# Nanobody variants against a DUF2524 family protein from Bacillaceae

Target sequence: MDKDEQAHKEFLEEQLQWCKEQDCVLAEIEIKLHEMKKIAQYALNHELTAIEIEQFNAQLNELKVEVHFLEKQLHSVVH

Starting nanobody (both chains numbered sequentially): QVQLVESGGGLVQAGGSLRLSCAASGFISSIKVMAWYRQAPGKQRELVAAINRGDITAYADFVKGRFTISRGNAKNTVYLQMNSLSVEDTAVYYCATHLGPTLSTETAYWGQGTQVTVSS

Modelled complex:
Amino acid sequence: MDKDEQAHKEFLEEQLQWCKEQDCVLAEIEIKLHEMKKIAQYALNHELTAIEIEQFNAQLNELKVEVHFLEKQLHSVVH
Amino acid sequence: QVQLVESGGGLVQAGGSLRLSCAASGFISSIKVMAWYRQAPGKQRELVAAINRGDITAYADFVKGRFTISRGNAKNTVYLQMNSLSVEDTAVYYCATHLGPTLSTETAYWGQGTQVTVSS
């Protein structure tokens, strides 16, 4: 394999690895947003005690931090 | 298959500082994220800070700029510099490693914890 052909292959392999990593991050964001949605839906359908409100707010705040951490790892896809 | 050793905990007066260390060994090439968690008596464990291999960081809201997570390059070591400590920071602090980009605790490796006690 000549040098130009090897460099092109290495570039494509790097792009493929980048895409795989972005897909993984996107999948985890979806999971976390779904968990946040489930908590919010439960809170809308039930009367919560003061203790439960505090616990749900803590869970939601932590999930928000996790989503922001994952979002920072994303890069925009250009078509 | 990953082993984590925390150190640096102890007793400190309010307003003081501590630096926690966590060293990972074993099968460390797969580690994507290292994080600090804490658990006070009677409370659930909560995220404190996280850092990935690209030095992207995240902090819980209660940190309010007082803590800094950083990564040592040589041995998959992370540090937590804790400043302006208050009694509310008293907890066992755990180091965790994650093999994916997420902070899922179900797939994490955990250290034994180091006690931080802040006296008034």

All structures and binding changes described here were predicted computationally, not measured.

## CDR2 and the surface around target Phe69

The first variant combined I56K in CDR2 with L103K in CDR3, and computed binding went down sharply. In the starting design, binder Ile56 lay against target Phe69, Lys72 and Gln73, and binder Leu103 against target Glu66 and Phe69. The variant could not be placed reliably. Charged side chains probably covered the aromatic ring poorly, and one may have been repelled by target Lys72. The starting design remained the incumbent.

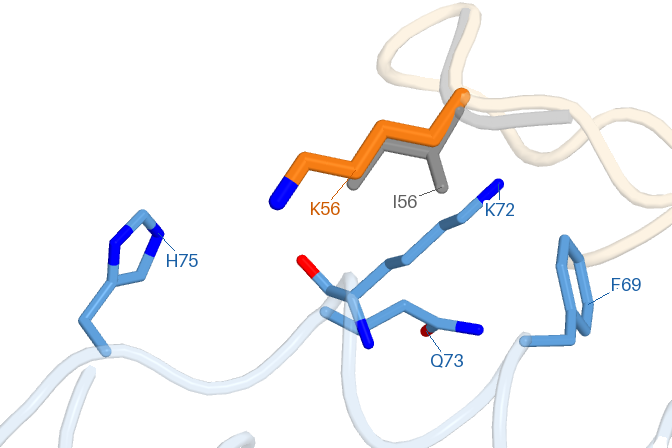
I56K laid onto the earlier pose near target Phe69, Lys72 and Gln73, with the old side chain gray, the new one orange and target residues blue. Here and below, any dashes link polar atoms that lie close in one sampled model; the text goes by what most predictions agree on, which may be fewer bonds.

The CDR2 variant T57S/A58Y was predicted to bind more weakly. Binder Thr57 had made a backbone hydrogen bond to target Lys72, while binder Ala58 rested on target Phe69. No dependable pose emerged. Because serine can offer the same backbone bond, crowding by the tyrosine was a plausible but untested cause.

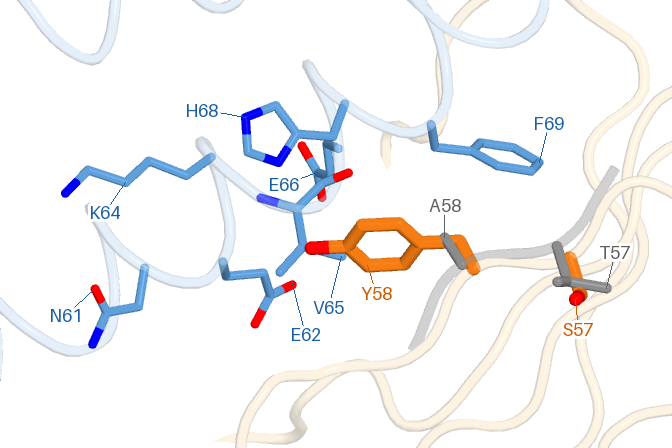
T57S/A58Y laid onto the earlier pose, with target Val65, His68 and Phe69.

Predicted binding was greatly reduced by N52F/Y59W, also in CDR2. Binder Asn52 had only grazed target Phe69 and Gln73, as binder Tyr59 had target Val65. The variant's placement was uncertain, so its contacts offered no explanation, although these marginal sites may have lacked room for larger rings.

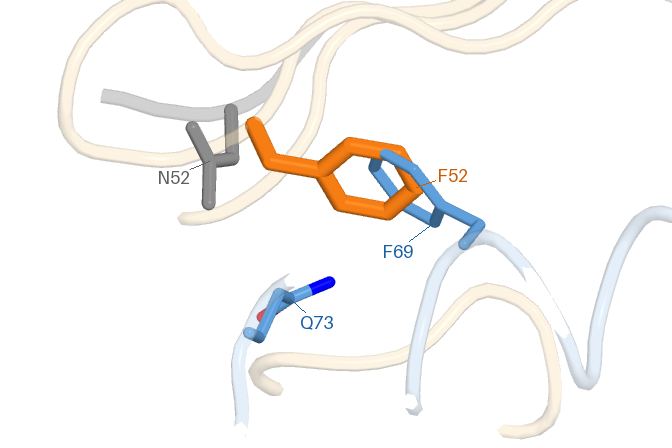
N52F laid onto the earlier pose beside target Phe69 and Gln73.

With A50Q/I51M at the start of CDR2, computed binding went down. Binder Ala50 had sat against target Phe69, which binder Ile51 scarcely reached. A long, polar glutamine may have fitted poorly where a methyl group met the ring, but there was no trustworthy pose to confirm this.

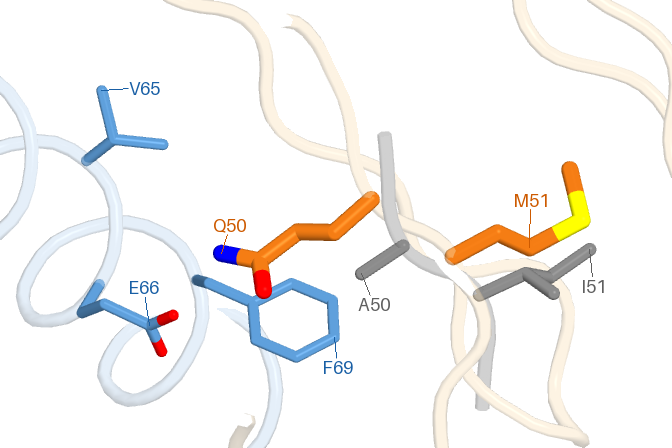
A50Q/I51M with target Val65, Glu66 and Phe69.

## CDR3 and the neighbouring CDR2 contacts

The CDR3 variant S104N/T105K was predicted to bind much more tightly and became the incumbent. Neither original residue had held a steady contact, nor did the new Asn104. Binder Lys105, however, formed a salt bridge with target Glu62, and binder framework residue Leu47 gained a backbone hydrogen bond to the same glutamate. Charge pairing was an appealing explanation, but this variant did not separate the two mutations.

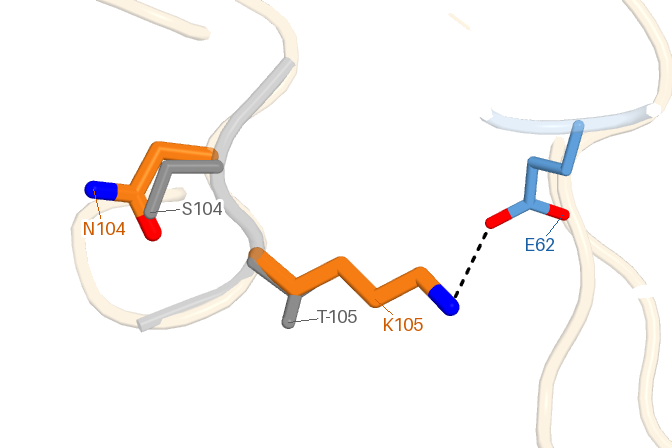
S104N/T105K with target Glu62.

On this background, N52S/I56E in CDR2 reduced predicted binding. Binder Ser52 settled against target Phe69 and Gln73, which the asparagine had only brushed. Binder Glu56 still touched target Lys72, but formed no salt bridge and lost the isoleucine's contacts with target Phe69 and Gln73. Nonpolar coverage from position 56 may therefore have been worth more than a potentially complementary charge.

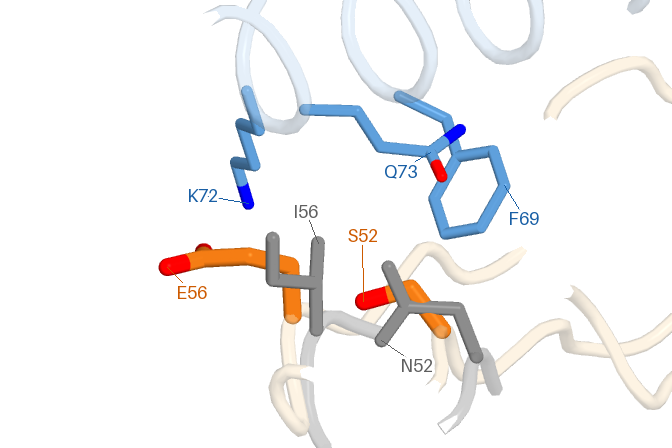
N52S/I56E beside target Phe69, Lys72 and Gln73.

The CDR3 pair P101R/T102I was predicted to be harmful. Binder Pro101 had nestled against target Cys24 and Val25 with a backbone hydrogen bond to target Gln73, and binder Thr102 had touched and hydrogen-bonded to target Glu28. The new Arg101 formed a salt bridge with that glutamate and met target Leu70, while binder Ile102 lay on target Glu66.

The nanobody also shifted. Its Lys43 gained a salt bridge to target Glu54 and its Gln44 reached target Gln55, but the backbone bonds to target Glu62 and Lys72 disappeared. The new charge pairs apparently did not compensate for the original fit.

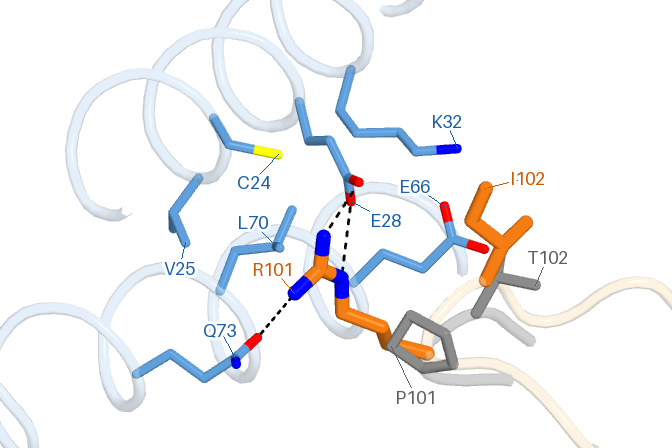
P101R/T102I with target Cys24, Val25, Glu28, Glu66 and Leu70, the old binder laid onto the new pose.

Computed binding went down for N52I/T57A in CDR2. Binder Ile52 made fuller contact with target Phe69 and Gln73 than the asparagine had, and binder Ala57 preserved the backbone bond to target Lys72. These contacts did not explain the decline.

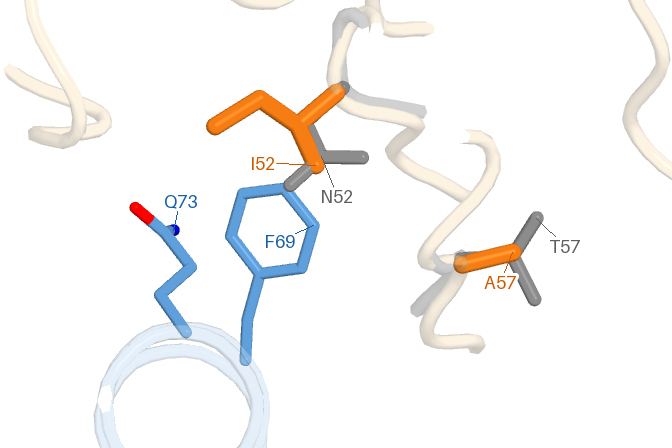
N52I/T57A near target Phe69 and Gln73.

Y59W/P101A, spanning CDR2 and CDR3, was predicted to bind far more weakly. Binder Trp59 stayed peripheral, skimming target Val65 and Lys72. Binder Ala101 kept the backbone bond to target Gln73 but no longer covered target Cys24 and Val25, and binder Thr102 lost its hydrogen bond to target Glu28. Proline's ring supplies both nonpolar surface and loop rigidity, so its removal was a likely cause, although the tryptophan may have contributed.

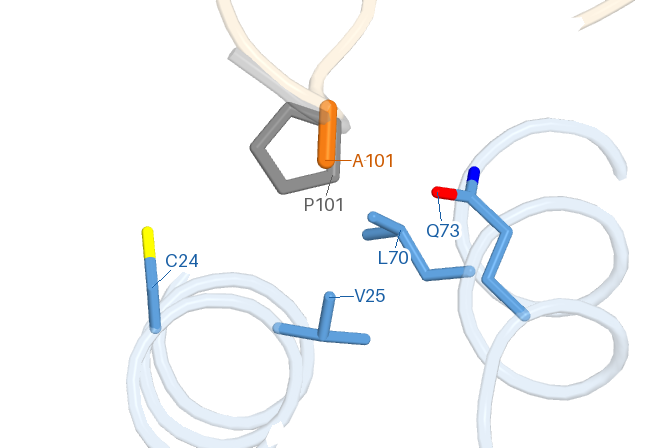
P101A with target Cys24, Val25, Leu70 and Gln73.

I28T/K105T, a CDR1 mutation paired with a CDR3 reversion, left predicted binding essentially unchanged, and the incumbent was retained. Binder position 28 had no stable contact in either form. Restoring Thr105 removed the salt bridge to target Glu62, while binder Thr102 traded its hydrogen bond to target Glu28 for contact with target Leu70. The salt bridge thus appeared dispensable. The earlier gain may have owed more to S104N, unless I28T or the altered packing offset the loss.

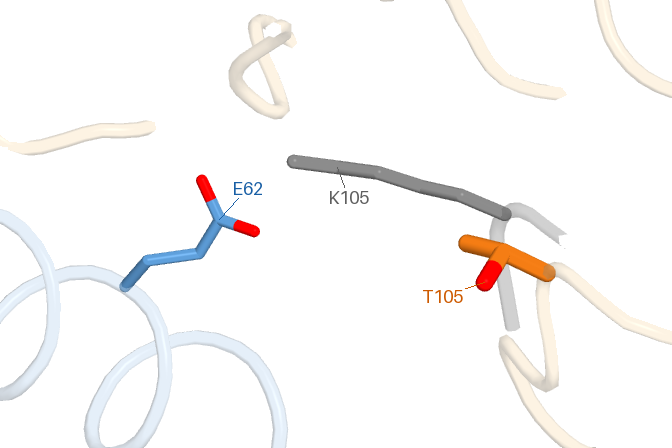
K105T with target Glu62.

Predicted binding was reduced with P101M/T102N in CDR3. Binder Met101 lay on target Phe69, giving up the proline's contacts with target Cys24, Val25 and Gln73, and binder Asn102 hydrogen-bonded to target Lys32 in place of Glu28. The nanobody moved much as it had with P101R/T102I, reaching target Glu54 and Gln55 while losing the backbone bonds to target Glu62 and Lys72. Similar shifts from such different side chains suggested that the original proline and threonine helped set the orientation.

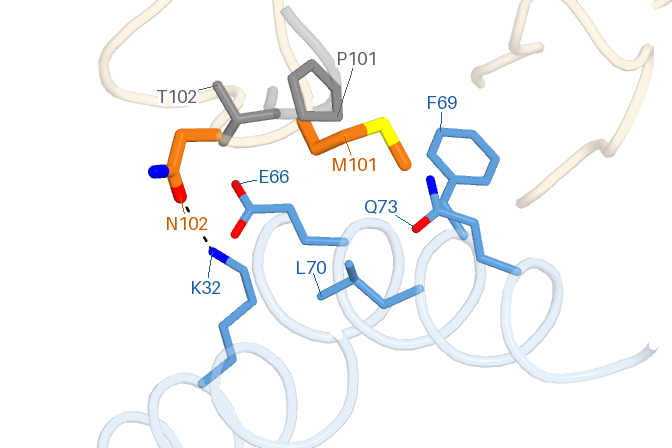
P101M/T102N near target Lys32, Phe69 and Gln73, the old binder laid onto the new pose.

With L99S/L103I in CDR3, computed binding went up, and this variant became the incumbent. Binder position 99 made no persistent contact before or after. Binder Ile103 only grazed target Lys32 and Glu66, whereas the leucine had rested on target Glu66 and Phe69.

The gains lay nearby: binder Pro101 added contacts with target Glu28 and Leu70, and binder Thr102 left target Glu28 for Phe69. The loop may have settled more closely onto the nonpolar surface of the helices, though neither mutation could be credited alone.

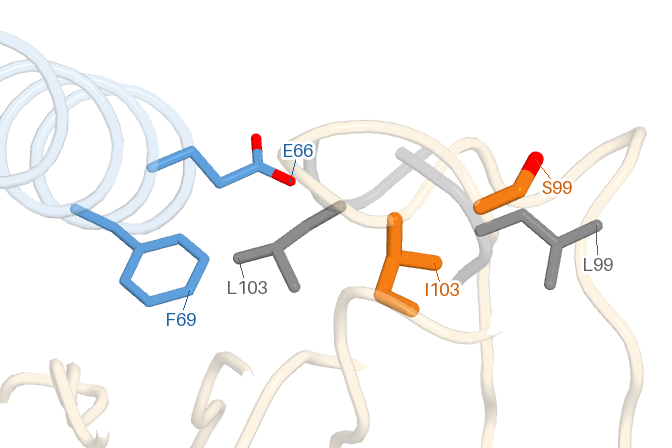
L99S/L103I with target Glu66 and Phe69.

## The loops around target Phe69, Leu70 and Lys72

I51Y/T57Y in CDR2 was predicted to bind more weakly than the new incumbent. Binder Tyr51 remained at the fringe of target Phe69, and binder Tyr57 kept the backbone bond to target Lys72. Elsewhere, binder Leu47 gained contact with target Val65, while binder Thr102 came away from target Phe69. The cost of the bulky rings may therefore have been indirect.

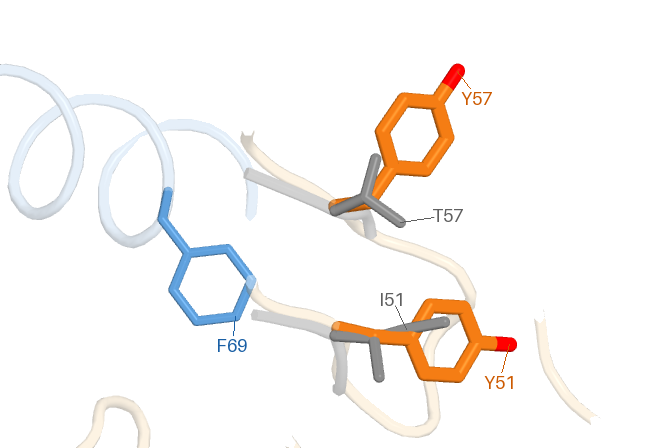
I51Y/T57Y with target Phe69.

Computed binding went down steeply with the CDR2 pair N52I/I56S. Binder Asn52 had been marginal, whereas binder Ile56 had spanned target Phe69, Lys72 and Gln73. No reliable pose was obtained. A small, polar serine probably could not cover that surface, consistent with the declines in variants carrying lysine or glutamate there, although N52I had also appeared in an unfavorable pair.

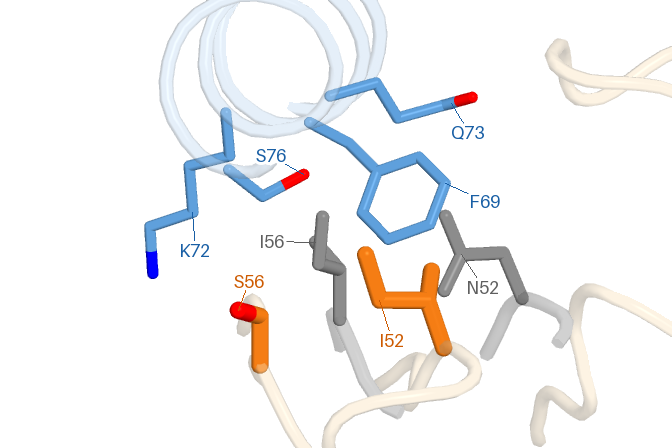
N52I/I56S with target Phe69, Lys72, Gln73 and Ser76.

S29F/T102S, in CDR1 and CDR3, was predicted to be very harmful. Binder position 29 had no lasting contact with either side chain. Binder Thr102 had rested on target Phe69 and Leu70, but the serine instead met target Glu28 and hydrogen-bonded to target Lys32. Binder Pro101 lost contact with target Glu28, and gains elsewhere, including a salt bridge from binder Arg53 to target Glu21, did not compensate. Threonine's methyl group may have helped hold the loop on the nonpolar patch.

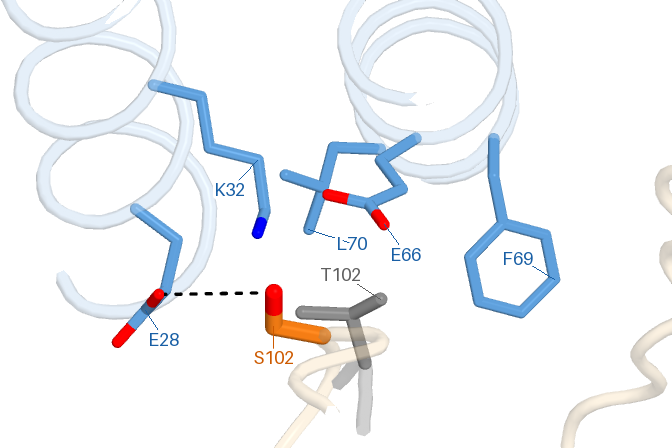
T102S among target Glu28, Lys32, Phe69 and Leu70.

For T57Y/Y59I in CDR2, predicted binding was greatly reduced. Binder Tyr57 retained the backbone bond to target Lys72, and binder Ile59, like the tyrosine before it, hardly reached target Val65. Packing was added at target Val65 and Glu66, but binder Leu47 lost its backbone bond to target Glu62 and binder Pro101 its contact with target Glu28. These modest changes did not readily explain so large a decline.

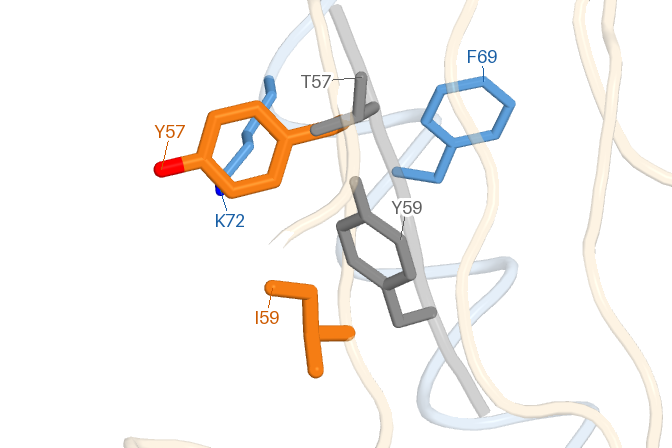
T57Y/Y59I with target Phe69 and Lys72.

## The interface as a whole

The best design carried L99S/L103I/S104N/T105K. It was predicted to bind much more tightly than the starting nanobody, and its interface was modelled with confidence.

Final sequence: QVQLVESGGGLVQAGGSLRLSCAASGFISSIKVMAWYRQAPGKQRELVAAINRGDITAYADFVKGRFTISRGNAKNTVYLQMNSLSVEDTAVYYCATHSGPTINKETAYWGQGTQVTVSS

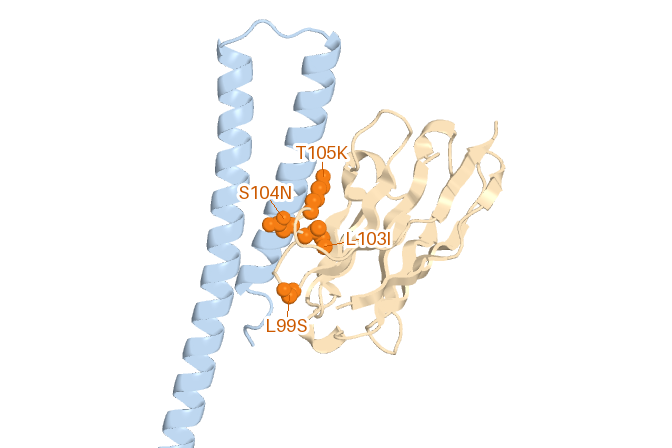
The final complex, with the target pale blue, the binder pale orange and side chains that differ from the start as orange spheres.

The predictions favored a binder that surrounded target Phe69 with compact nonpolar side chains: Val33, Ala50, Ala58 and Ile56, the last also reaching target Lys72 and Gln73. In CDR3, they favored a rigid Pro101 against target Cys24, Val25, Glu28 and Leu70, followed by a branched Thr102 on target Phe69 and Leu70. Backbone hydrogen bonds from binder Leu47, Thr57 and Pro101 to target Glu62, Lys72 and Gln73, respectively, completed the site. The favorable mutations flanked binder Pro101 and Thr102, pairing Ser99 with Ile103 and Asn104 with Lys105, although the lysine's salt bridge to target Glu62 appeared optional.

Because mutations came in pairs, preferences at single positions remained inferences. Within that limit, the predictions argued against charged or small polar residues at binder position 56, larger side chains at 50 and 58, and replacement of Pro101 or Thr102. They also favored leaving binder Ile51, Asn52, Thr57 and Tyr59 alone, and preserving close nonpolar packing over trading it for new salt bridges.